# A nanobody against the S1 domain of Buchnera exoribonuclease 2

The surface covered by this nanobody lay mainly along the strands of a small domain, running out to the C-terminal end of the chain shown, and mixed nonpolar side chains with polar ones and accessible backbone. The target was the S1 motif domain of exoribonuclease 2 from Buchnera aphidicola subsp. Baizongia pistaciae. All structures and binding outcomes here were computed from models of the complex, and none was measured.

Target sequence: KNSFNAEIIDVFRSGIRVRSLKNGANIFIPSSFLHNIRNELLCHQDQGIVYINDKKMYSVSDIIQVKLINIRTQTRNLIGKPV

Starting nanobody: QVQLVESGGGSVQAGGSLRLSCAASGNTSKVRSYGWFRQAPGKEREGVAALMIGDGSTYYADSVKGRFTVSLDNAKNTVYLQMNSLKPEDTALYYCAASRIIQFAGPLPAENVDYWGQGTQVTVSA

In silico complex, binder last:
């Protein structure tokens, strides 16, 4: 109910963009919600892969379970986190 | 396409042990988790154990915690459920399940399961 499945569509240095499979909404997941130790995290934009401790953890096209955290009305961005 | 085949079911007296096996074949490269579910007659299917391949974390239902252990042999693409201290209420048809969805520790919801096995019967007599 509070979570839903989404497809990873982009990887940025700042996090990942996912698209909800329920309604097509774009949701941003900040890199801090992907991992809490900065030097262990690499968001490789060109590859579309997020590594944690040199292990491939997320890739473009993966389906990931997410939860909405907040809606930023100024930027109209939906923010989520993996669950 | 992934196929899951369970084995190792059977009849055992209460207090006994069984080890279920689930051989996974086909394109398992996108499988992110495996789980075991069970369904007793007249009851809903329930998740009893799950293993998340990414971080190796496991989940167990309260009714089996401390008695059941899920594990994965990557070389054989085989998932195991070691069932110890079996009770009559553990009698059920046990299903292997696999999911392509990345999620963190916690139960594997049935709606996230992409592939189901056919099931293997476990019967525990008093």
């Amino acid at each position: 109910k509070n979570s839903f499945n989404a497809e990873i569509i982009d990887v940025f240095r700042s996090g990942i963009r996912v698209r909800s499979l329920k309604n097509g909404a774009n949701i941003f997941i900040p890199s801090s919600f992907l991992h809490n130790i900065r030097n262990e995290l690499l968001c490789h934009q060109d590859q579309g892969i997020v590594y944690i401790n040199d292990k491939k953890m997320y890739s473009v096209s993966d389906i990931i379970q997410v939860k909405l955290i907040n809606i930023r009305t100024q930027t109209r961005n939906l923010i989520g986190k993996p669950v | 396409q992934v196929q899951l085949v369970e084995s190792g079911g059977g009849s055992v007296q209460a207090g006994g042990s069984l080890r279920l096996s689930c051989a996974a074949s086909g394109n398992t490269s996108k499988v992110r988790s495996y789980g075991w579910f069970r369904q007793a007659p007249g009851k809903e299917r329930e998740g009893v154990a799950a293993l998340m391949i990414g971080d190796g974390s496991t989940y167990y239902a309260d009714s089996v915690k401390g008695r059941f252990t899920v594990s994965l042999d990557n070389a054989k693409n085989t998932v195991y459920l070691q069932m110890n201290s079996l009770k009559p209420e553990d009698t059920a048809l046990y299903y292997c399940a696999a999911s392509r969805i990345i999620q963190f520790a916690g139960p594997l919801p049935a709606e996230n399961v992409d592939y189901w096995g056919q099931g293997t019967q476990v019967t525990v007599s008093a």

Residues are numbered sequentially along each chain, without an antibody numbering scheme. Every mutation was in the binder, and each mutant was compared with the parent, meaning the best design up to that point.

## 1. I102V

Binder I102, in CDR3, lay against target Y58, D62 and I64, while its backbone hydrogen-bonded to that of I63 and Q65. Shortening it to valine was predicted to destabilize the complex severely. The mutant had no reliable pose, but the missing methyl group may have been needed to fill the space beside the paired backbones.

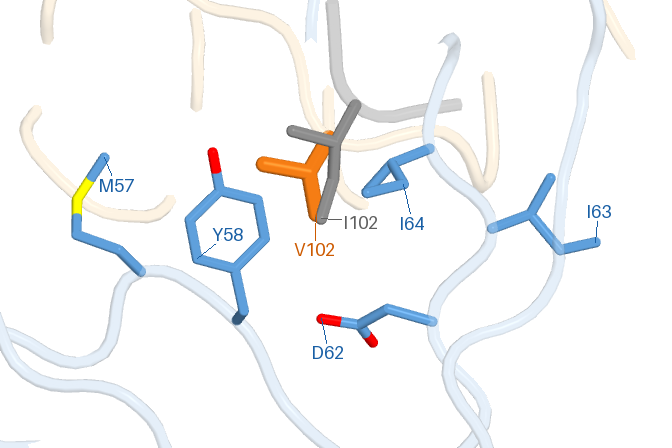
I102V near target Y58, D62, I63 and I64, with the old side chain gray, the new one orange and target residues blue. In every panel, a dashed line is a polar contact in that particular model; the text follows the consensus of the predictions, so the two can differ.

## 2. F104W

Binder F104, also in CDR3, rested on target P82 and V83 and shared a backbone hydrogen bond with V83. Tryptophan gave a far poorer predicted binder. No convincing arrangement emerged, perhaps because the larger ring could not fit without displacing the loop.

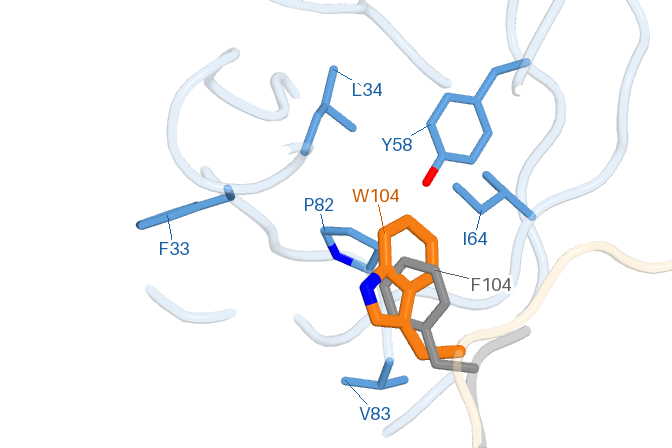
F104W with target F33, L34, Y58, I64, P82 and V83.

## 3. G54Y

In CDR2, binder G54 only grazed target K55. With tyrosine there the design ranked about the same, and the parent was kept. The ring reached target M57, but any benefit may have been offset by the cost of accommodating so large a group.

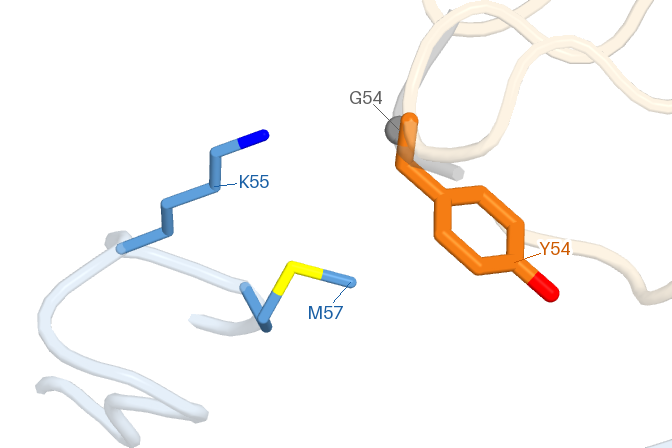
G54Y beside target K55 and M57.

## 4. I102L

Leucine kept the size of binder I102 but moved the branch point of the side chain that met target Y58, D62 and I64. The predicted effect was strongly negative, and the binder could not be placed with confidence. Together with the valine result, this suggested that the site needed both the volume and the shape of isoleucine.

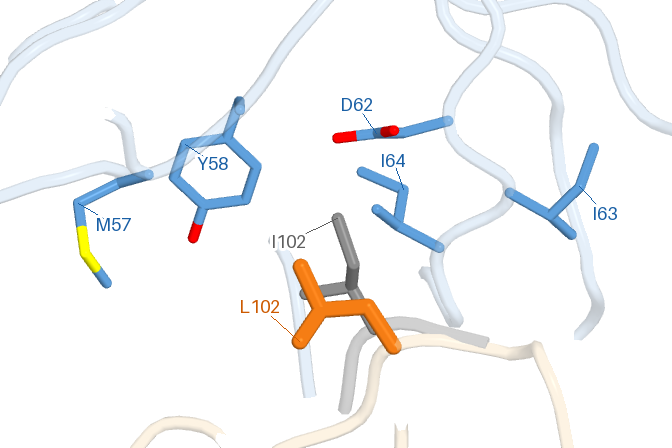
I102L among target M57, Y58, D62, I63 and I64.

## 5. N112R

Binder N112, late in CDR3, hydrogen-bonded to target N5 and Q65. Arginine was expected to hurt badly and left the binding mode uncertain. A short amide can both donate and accept hydrogen bonds, and a long, charged donor probably could not reproduce that geometry.

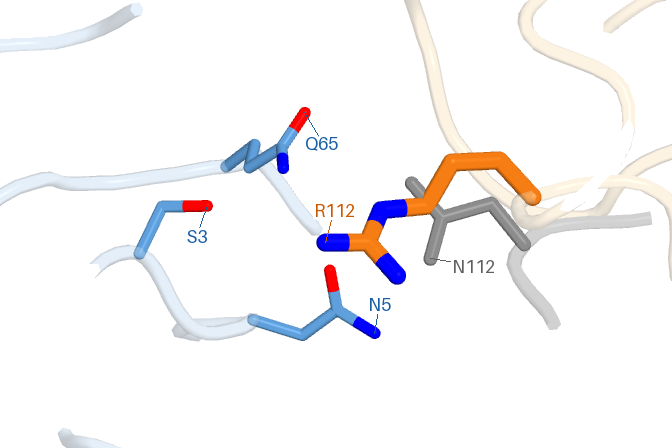
N112R near target S3, N5 and Q65.

## 6. G54V

Valine was next put in place of binder G54, with its marginal contact to target K55. This was predicted to stabilize the complex, and the mutant became the parent. V54 packed against target M57, whose flexible, nonpolar side chain suits an aliphatic partner. Tyrosine had also reached M57, so the contact alone did not explain the gain; the compact shape of valine may have fitted at less cost.

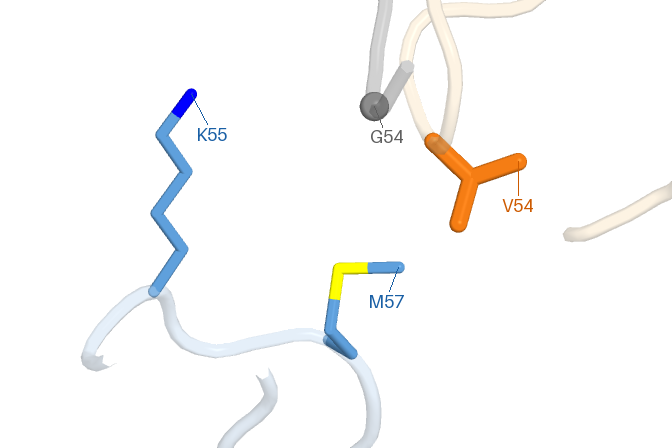
G54V beside target K55 and M57.

## 7. I102V

Valine was tried again at binder I102, now alongside V54, with the isoleucine still nestled against target Y58, D62 and I64. The mutant ranked far worse and again lacked a dependable pose. The added CDR2 contact apparently could not compensate for a smaller side chain here.

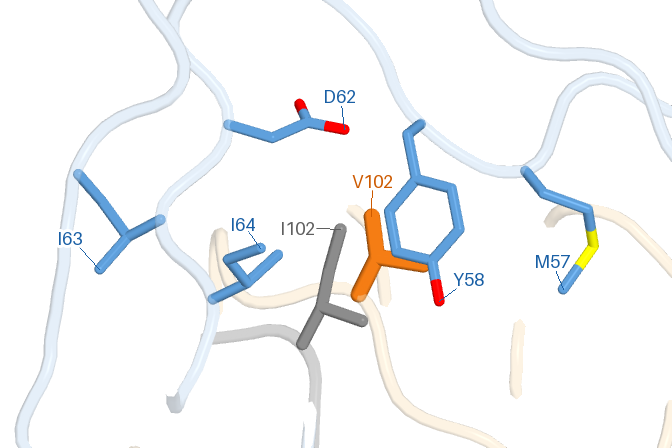
I102V on the V54 parent, with target M57, Y58, D62, I63 and I64.

## 8. N112L

In this parent, binder N112 hydrogen-bonded only to target N5. Leucine, similar in outline but nonpolar, was predicted to destabilize the complex greatly. The modelling settled on no clear pose, and the likely problem was that leucine offered the target amide no hydrogen-bonding partner.

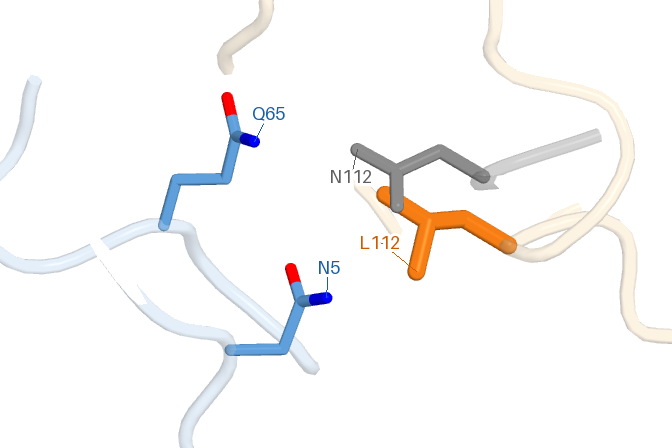
N112L with target N5 and Q65.

## 9. I101L

Binder I101, in CDR3, sat against target N5, I63 and I64. Its isomer leucine made a much poorer predicted binder, with no trustworthy placement. Since size and hydrophobicity hardly changed, the loss may have come from giving up the branch at the β-carbon, which favors an extended backbone.

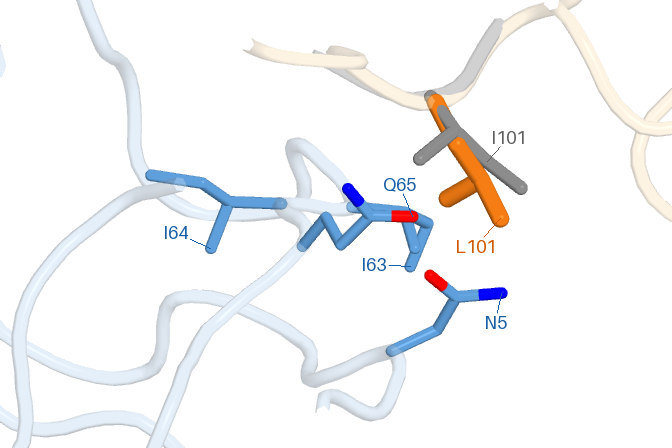
I101L laid onto the parent's pose, near target N5, I63, I64 and Q65.

## 10. N112T

Threonine replaced the binder N112 amide, and its bond to target N5, with a shorter side chain bearing a hydroxyl. The predicted effect was again heavily negative, and the pose was unresolved. Polarity alone was evidently not enough, so the reach and geometry of asparagine probably mattered.

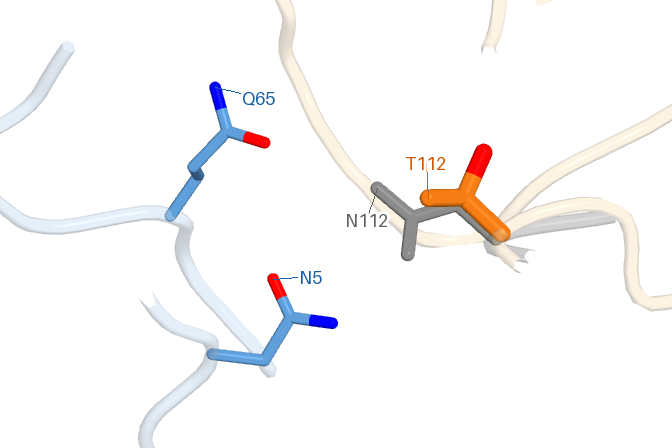
N112T laid onto the parent's pose, near target N5 and Q65.

## 11. D55Y

Binder D55, in CDR2, had no persistent contact with the target. Tyrosine there was expected to help, and it was carried forward with V54. Y55 both packed against target Y58 and hydrogen-bonded to it. A ring with a hydroxyl suits another tyrosine and plausibly extended the interface, though removing the negative charge could also have contributed.

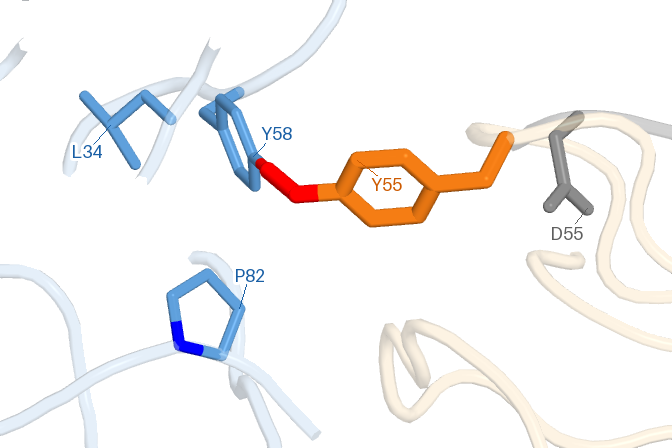
D55Y with target L34, Y58 and P82.

## 12. A105Y

Binder A105, in CDR3, merely brushed target V83. The tyrosine mutant ranked better and took over as parent. Y105 lay against V83 and made a backbone hydrogen bond with it, so the ring may have covered the nonpolar valine while steadying the main chain.

Contacts shifted elsewhere too: binder V54 and F104 now packed on target Y58, while Y55 lost both its interactions with that residue. The predicted gain may therefore have reflected this wider rearrangement as well.

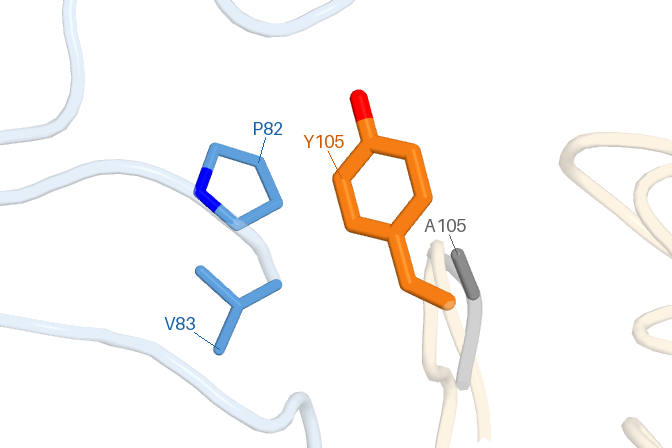
A105Y beside target P82 and V83.

## 13. I101V

Valine trimmed a methyl group from binder I101, which still touched target N5, I63 and I64. Predicted binding was essentially unchanged, so isoleucine stayed. V101 kept those contacts and added target Q65, while binder F104 lost touch with target Y58. Set against leucine, this suggested that β-branching counted for more than volume at this position.

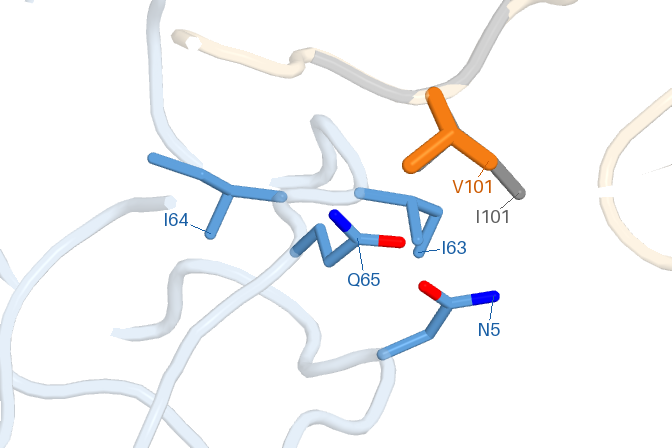
I101V with target N5, I63, I64 and Q65.

## 14. Q103E

Binder Q103, in CDR3, leaned on target Q65. Glutamate, nearly the same shape, was expected to hurt a great deal and gave no credible pose. Placing a charge at the interface may have cost hydration that the neutral Q65 could not repay.

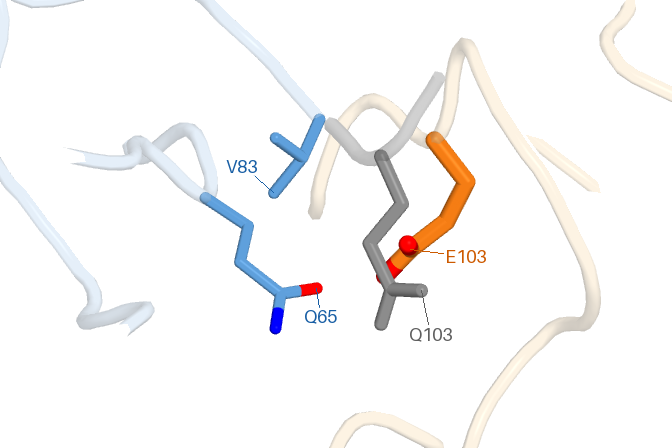
Q103E near target Q65 and V83.

## 15. Q103T

Threonine offered a short, neutral alternative to binder Q103 and its packing on target Q65. This mutant ranked far worse, even though T103 formed a hydrogen bond to Q65. The new bond apparently did not replace the packing of the longer side chain. With glutamate also disfavored, the position seemed to need both length and neutrality.

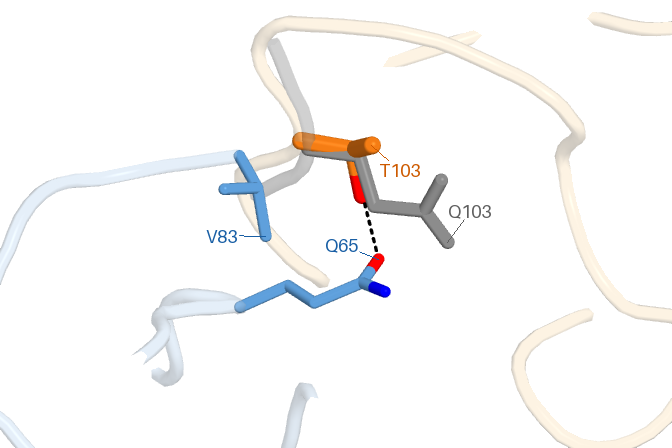
Q103T near target Q65 and V83.

## 16. R32Q

Binder R32, in CDR1, formed a salt bridge with target D62. Glutamine gave a poorer predicted binder, though the drop was smaller than for the damaging CDR3 mutations. Q32 made no lasting target contact, presumably lacking the reach and charge to engage the aspartate.

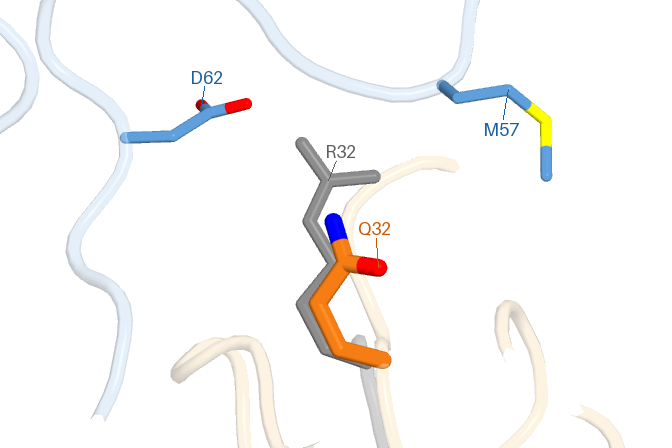
R32Q with target M57 and D62.

## 17. I101P

Proline was substituted for binder I101, the residue set against target N5, I63 and I64. It was predicted to destabilize the complex sharply, and no well-defined pose remained. Proline restricts the backbone and lacks the β-branch of isoleucine and valine, so it may have distorted the stretch leading into the backbone bonds of binder I102.

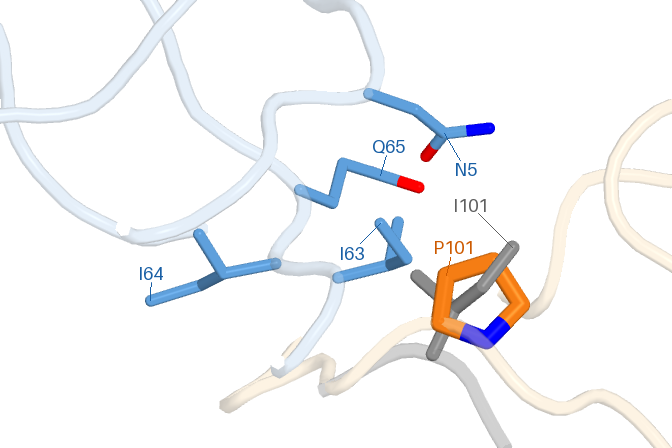
I101P with target N5, I63, I64 and Q65.

## The resulting design

The best design was G54V + D55Y + A105Y. It ranked far better than the starting nanobody, and its interface was predicted with confidence.

Final nanobody: QVQLVESGGGSVQAGGSLRLSCAASGNTSKVRSYGWFRQAPGKEREGVAALMIVYGSTYYADSVKGRFTVSLDNAKNTVYLQMNSLKPEDTALYYCAASRIIQFYGPLPAENVDYWGQGTQVTVSA

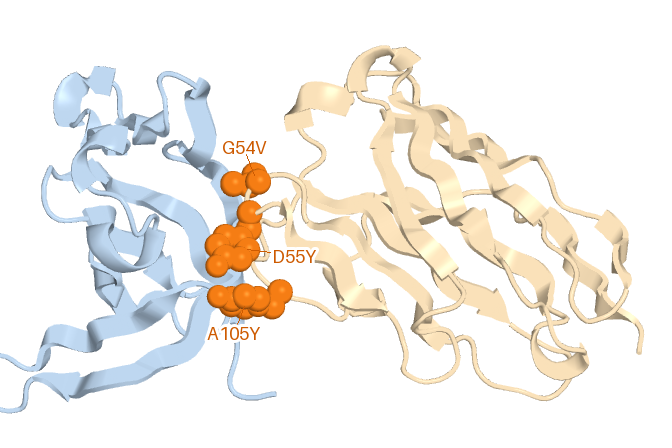
The whole final complex, with the target pale blue, the binder pale orange and side chains that differ from the start as orange spheres.

## What this target wants from a binder

The predictions favored a CDR3 whose backbone paired with target I63 and Q65 through binder residue 102, and with target V83 through binder residues 104 and 105. On the binder, they called for β-branched isoleucine or valine at 101, isoleucine at 102, neutral glutamine at 103 and phenylalanine at 104. They also favored N112 facing the amides of target N5 and Q65, and R32 opposite target D62.

The predicted gains came where the binder had made little or no contact: a compact valine at 54 against target M57 and Y58, and a tyrosine at 105 over target V83. Tyrosine at 55 also helped when introduced, but its contacts did not persist, leaving its final contribution uncertain.

The predictions argued against leucine or proline at 101, valine or leucine at 102, glutamate or threonine at 103, tryptophan at 104, arginine, leucine or threonine at 112, and loss of the salt bridge at 32. Overall, they favored preserving the close fit of CDR3 and adding nonpolar contact around its edges.